User: The target is a DUF2642 domain-containing protein from Aneurinibacillus: MGFLHQYIGQFVCVELSGEKKHEGKLLDVGNDILVLNTMTQFIYLPLTHIQYVNLLMPQTEESMQSPNVGLINHENEISFRKILNNAKGLFIEIYVTGNQSLHGYVTGVLSDYFVFYSPVYKTMFIPFFHLKWLIPYSDNKTPYSLDSHLFPLHPSNVTPARSFDLQLKKLEGSLVVFDIGQHPNKVGVLKRVDGGMIELTTVNGTVCCGMQHIKTAHFPDL

The starting binder is a nanobody: QVQLVESGGGSVQPGGSLRLSCVVSGYTPSIAVIGWFRQVPGKGLEWVSGIIWGNGETYYADSVKGRFTISQDNAKNTVYLQMNSLKPEDTAMYYCAALVYDSSTKEAEVYWGKGTQVTVSS

Modelled complex:
């Protein structure tokens, strides 16, 4: 929203669905994303999932110094795609769905999805629409305190497809896990991708689901 | 072809523990997923837990999360369900099921075991 620019510099509470919320100083606003600064973190929130932005208290007079933003290169208005591209190869936390965040790094940014490497799930394909927030790591910390050499620079030699639907189509016949596998209908053999629908053969039988409801995908045998 | 045999069921008091086993035989390189299901007479089948055969990723229904643990021993072709802090509502026939994929025919099939009874009562 264009009017959020007037609140830059103020302390806010940003609330998303599922009663998820973040508090911090509003550092920047773009067409499709905003940035909060807490005491130790920058939190990048796509506007799509924001339900409320609440002002917490009056601001005292602000310094004329530039905001401290971890992923901004000081050129143009921030955007979701620019932030994802700037995050390539950096350790980050992201939230998409469920009770836990994912930790790892972006390896590719495509037309409507990005490729994310997790030391737990390996290569994941995540539609832009389902990313709720992104937090870059500060300091020399690694995901799960793992040794840094366990994070390959090029985890896959396979060129990702241009769009999420084509990426899934390319992997028909493979074992897939959707949405971190929290339901038996989310784990199975990807039989068919066509017309925005997906046919999945699971231990609970064959199901068909709408592609727009898939929040993450990973392929354990790849 | 894949065959599944469950064992380890029995009677236990509330708060007790049981370990179920599912022994898998036959054409095992094609197994993708093993799941545990349970059924109370007169009710539908309820998914309990699942494990991906190759990499060991595990999944749990909310009703059992924190109390049940699924694991595998690939050397013995066996999947286990460790059931702790058992409650009377855990009383059911427990089945294991395997999703199998045959790359030559490009078909996926589900095979079921015959079940093992678990009874939790004082």

How does it sit on the target?

Advisor: It covers a largely hydrophobic patch of strands and loops. With each chain numbered sequentially, not by an antibody scheme, CDR1 meets target L175 and V203, CDR2 reaches the area around V187, H218 and P220, and CDR3 lies across G188, V189 and T201 to V203. The binder's framework joins in, with F37 against target V203 and N204, and W47 against target P184. All structures and effects here are model-based predictions, untested by experiment.

User: What does Y59F do? This CDR2 tyrosine touches target I180, G181 and V187.

Advisor: It is expected to help, and the result becomes the working design. F59 keeps those contacts and adds target V177. These nonpolar surroundings probably suit a ring without a hydroxyl.

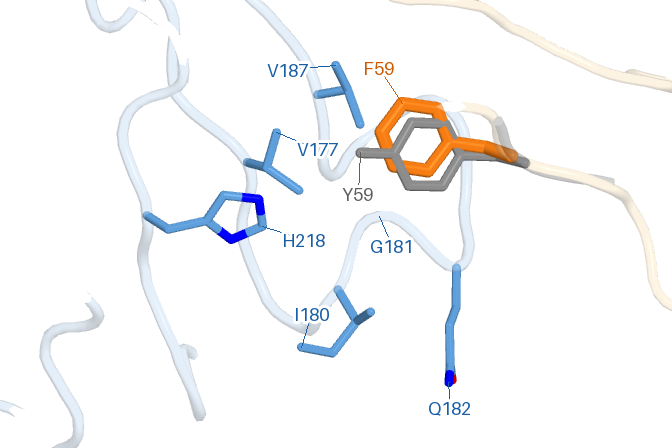
Y59F, with the old side chain gray, the new one orange, and target residues including V177, I180 and V187 blue. The close-ups each come from a single predicted structure, whose polar contacts are dashed; the text goes by what most predictions agree on, which may be fewer bonds.

User: And Y101M, in CDR3? The tyrosine rests on target V189 and hydrogen-bonds to D221.

Advisor: This mutation should also help, and it is carried forward. M101 stays against V189 without the hydrogen bond, suggesting that the bulky ring fits awkwardly here.

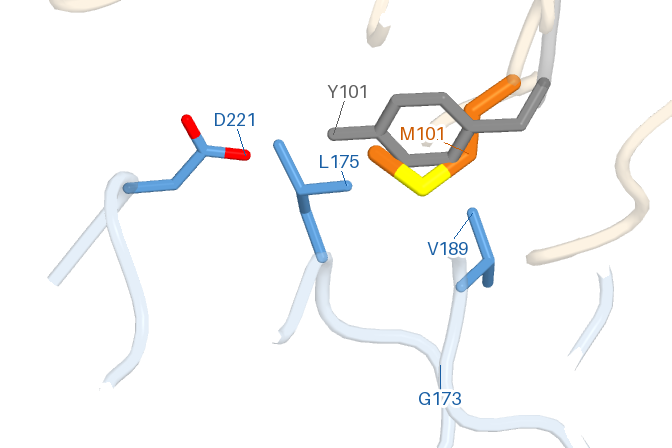
Y101M beside target G173, L175, V189 and D221.

User: Binder A32, in CDR1, touches target L175. What about A32F?

Advisor: It is expected to hurt badly, so alanine stays. F32 reaches target V189 as well as L175, but binder K106 loses contact with target G173. The large ring may displace the neighboring CDR3.

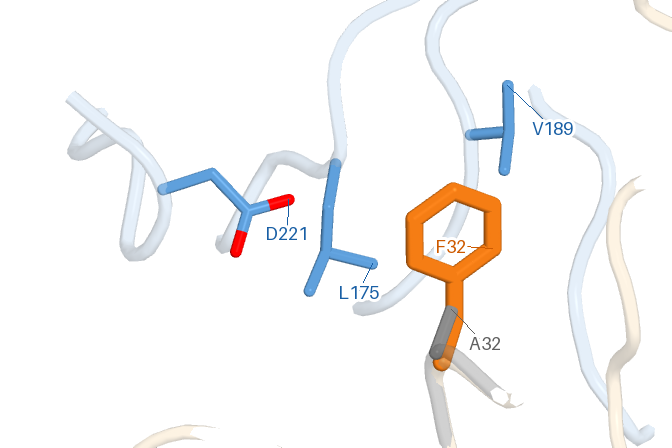
A32F beside target L175, V189 and D221.

User: What happens with L99T? This CDR3 leucine lies against target G188, V189, T201 and T202.

Advisor: The prediction is that it hurts greatly, and leucine is kept. The binder can no longer be placed reliably, so its new contacts are unknown. Threonine is shorter and more polar, and probably cannot cover the same surface.

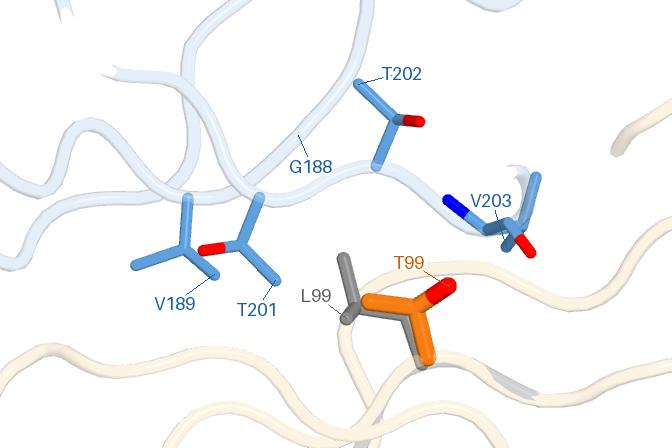
L99T laid onto the earlier design's pose, with target G188, V189 and T201 to V203.

User: How about G35Y, in CDR1, where the glycine only grazes target V203?

Advisor: That is expected to help a great deal, and it joins Y59F+Y101M in the working design. Y35 rests against V203, while binder V33 shifts from V203 to target L175 and binder F59 gains contact with target I180. Binder F37 and I52 lose target N204 and V187, respectively. The ring likely fills space that glycine leaves empty, resettling its neighbors.

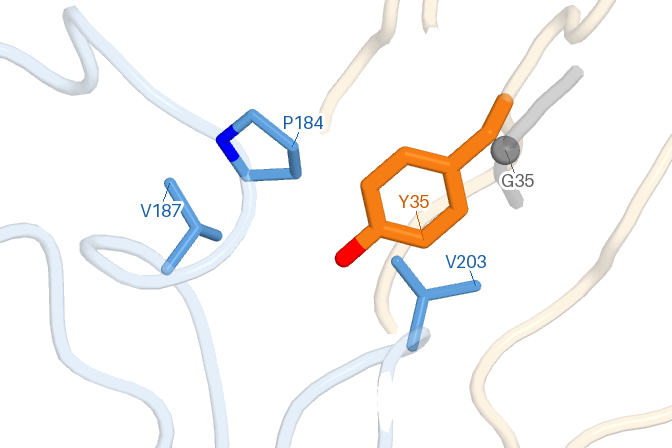
G35Y beside target P184, V187 and V203.

User: Binder A108, in CDR3, contacts target V189 and T201. What does A108T do?

Advisor: Little change is expected, so alanine remains. T108 keeps both contacts and hydrogen-bonds to T201. Meanwhile, binder L99 trades target G188 for T202, and the salt bridge from binder E107 to target K191 disappears. The gains and losses may cancel.

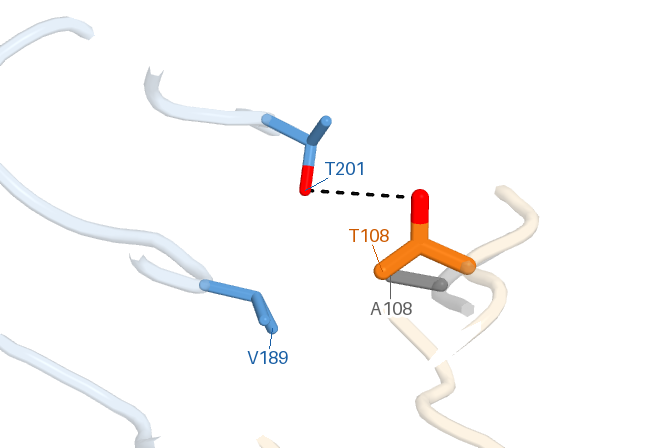
A108T beside target V189 and T201.

User: What about Y35F, given that the tyrosine leans on target V203?

Advisor: It is expected to hurt, and tyrosine stays. F35 touches target P184 and V187 as well as V203, and binder V33 also reaches V187. These added contacts do not explain the result. The hydroxyl may influence how the ring sits, though no hydrogen-bond partner is evident.

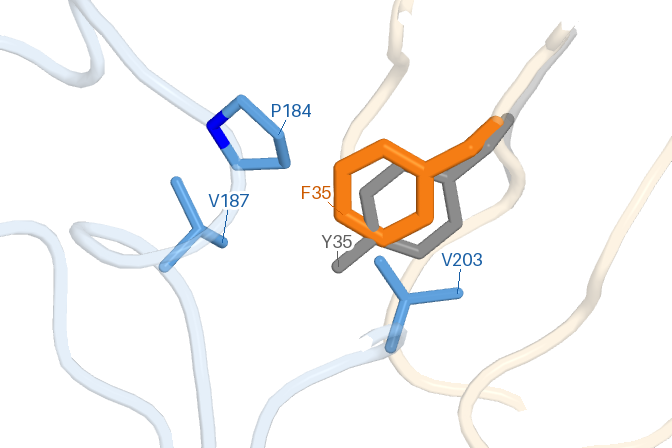
Y35F beside target P184, V187 and V203.

User: And Y35S, at that same contact with target V203?

Advisor: This one should hurt severely, so it is set aside. S35 still touches V203, but binder V33 moves from target L175 back to V203, and binder L99 picks up target T202. V33 has the same partner when position 35 is glycine, suggesting that serine is too small to replace the ring.

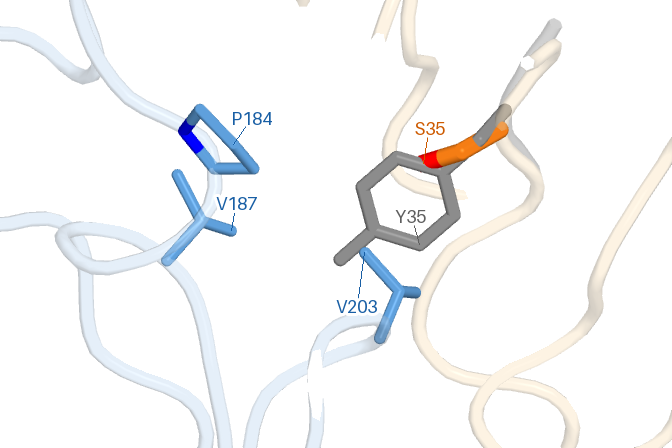
Y35S beside target P184, V187 and V203.

User: In CDR2, I52 sits against target L175 and P220. How does I52F fare?

Advisor: The mutation is expected to hurt, leaving isoleucine in place. F52 adds target V177 and V187, and binder N55 hydrogen-bonds to the backbone of target P220. However, binder F59 loses target V177 and I180, and binder L99 loses target G188. The new ring seems to compete with F59 for room.

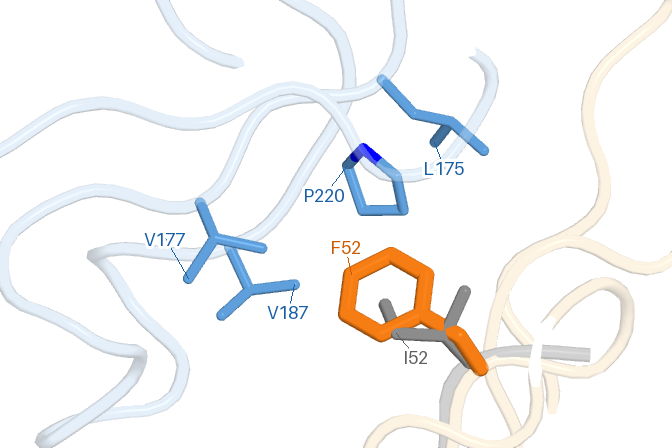
I52F beside target L175, V177, V187 and P220.

User: What about I52D, replacing the same isoleucine next to target L175 and P220?

Advisor: It is predicted to hurt a lot and is not kept. No dependable arrangement of the complex emerges. A likely cause is the cost of stripping water from a charged carboxylate among nonpolar side chains.

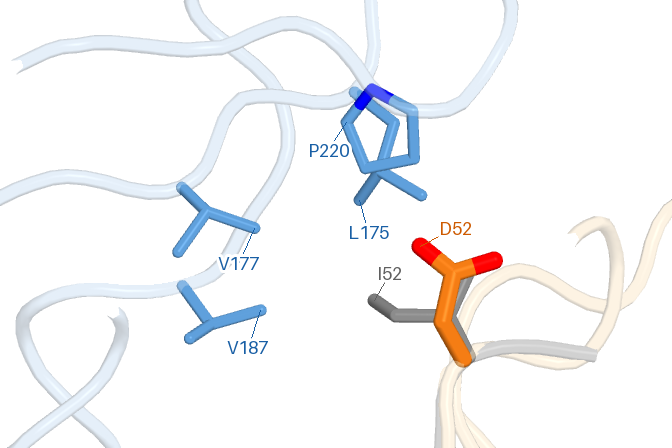
I52D laid onto the earlier design's pose, with target L175, V177, V187 and P220.

User: Returning to the binder tyrosine on target V203, what does Y35D do?

Advisor: Expect it to hurt sharply, so the working design is unchanged. D35 still meets V203, while binder V33 and F37 regain target V203 and N204, respectively. This echoes the glycine arrangement. Aspartate probably underfills the space while bringing charge to a hydrophobic surface.

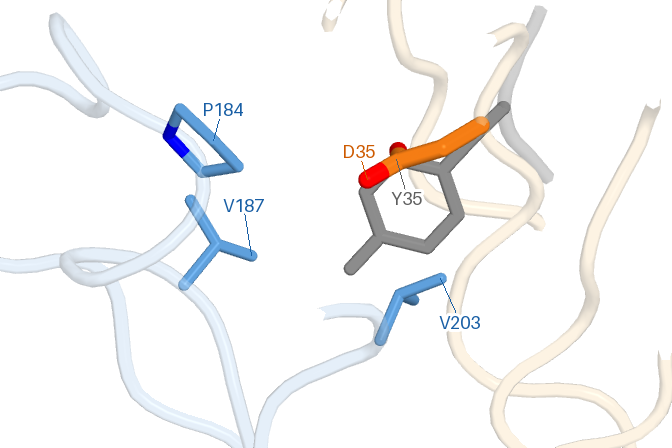
Y35D beside target P184, V187 and V203.

User: What does L99T do now that Y35 is present? Here the leucine contacts target G188.

Advisor: Again it is expected to hurt greatly, and leucine stays. T99 makes only glancing contact with target V203. The same outcome in both backgrounds suggests that leucine's reach and nonpolar character matter with or without Y35.

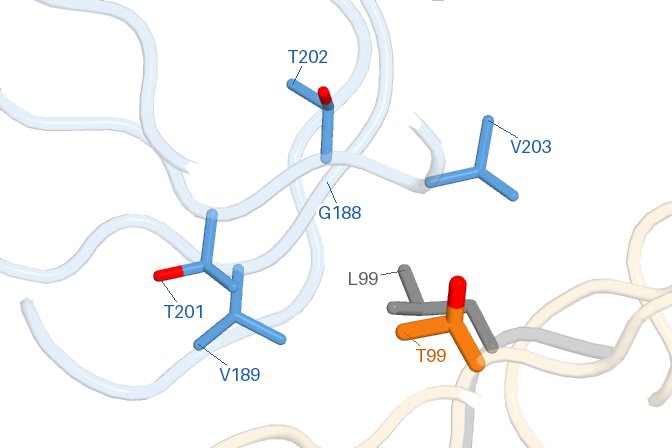
L99T beside target G188, V189 and T201 to V203.

User: Binder M101 lies against target V189. What about M101S?

Advisor: It should make little difference, and methionine is retained. S101 hardly reaches V189, so that contact appears dispensable. The benefit of Y101M may therefore come more from removing tyrosine than from adding methionine.

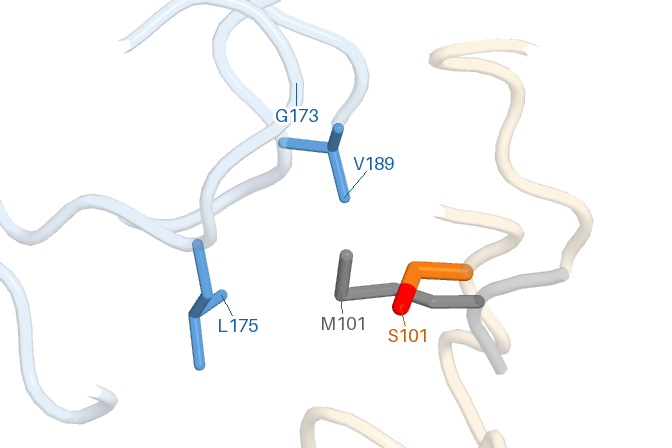
M101S beside target G173, L175 and V189.

User: And I52L, where the isoleucine touches target L175 and P220?

Advisor: It is expected to be about neutral, so isoleucine stays. L52 keeps P220 but not L175, while binder V33 and L99 lose target L175 and G188, respectively. The contacts do not explain this tolerance, but similar size and hydrophobicity may be enough.

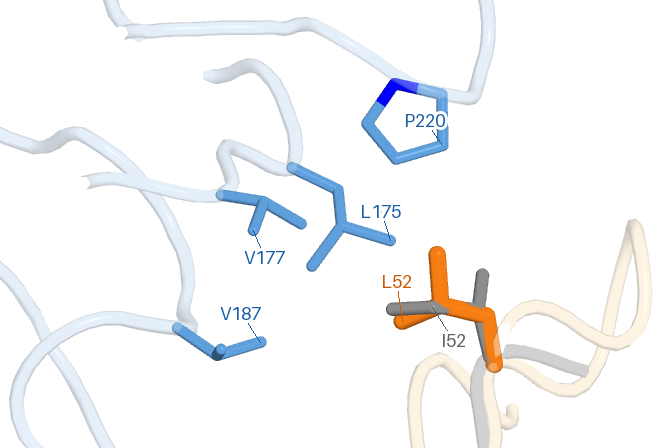
I52L beside target L175, V177, V187 and P220.

User: Which design comes out best overall?

Advisor: Y59F+Y101M+G35Y, which is predicted to be far better than the start: QVQLVESGGGSVQPGGSLRLSCVVSGYTPSIAVIYWFRQVPGKGLEWVSGIIWGNGETFYADSVKGRFTISQDNAKNTVYLQMNSLKPEDTAMYYCAALVMDSSTKEAEVYWGKGTQVTVSS

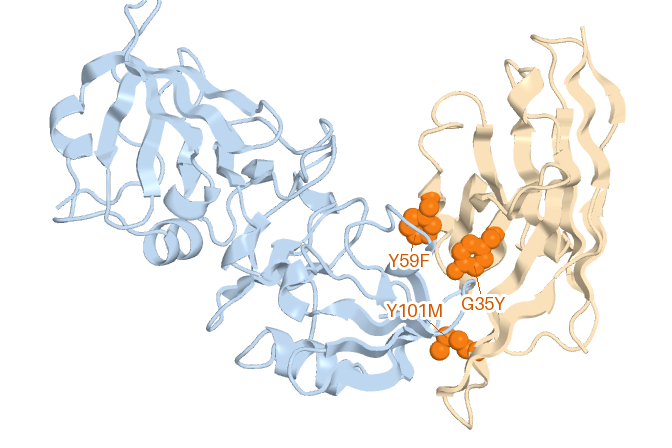
The whole final complex, with the target pale blue, the binder pale orange, and binder Y35, F59 and M101 as orange spheres.

User: What does this target want from a binder?

Advisor: The predictions favor well-fitted, mostly hydrophobic side chains at binder positions 35, 52, 59 and 99. At 35, they prefer an aromatic ring against target V203, tyrosine more than phenylalanine. At 52, isoleucine or leucine suits the surface by target P220. Phenylalanine at 59 covers target V177, I180 and V187, and leucine at 99 lies over target G188. There is more freedom at binder 101, where methionine and serine fare alike, and at 108, which accepts alanine or threonine.

They disfavor aspartate at 35 or 52, glycine or serine at 35, threonine at 99, phenylalanine at 32 or 52, and tyrosine at 59 or 101. An added contact or hydrogen bond is no guarantee of a predicted gain, especially when neighboring residues lose theirs.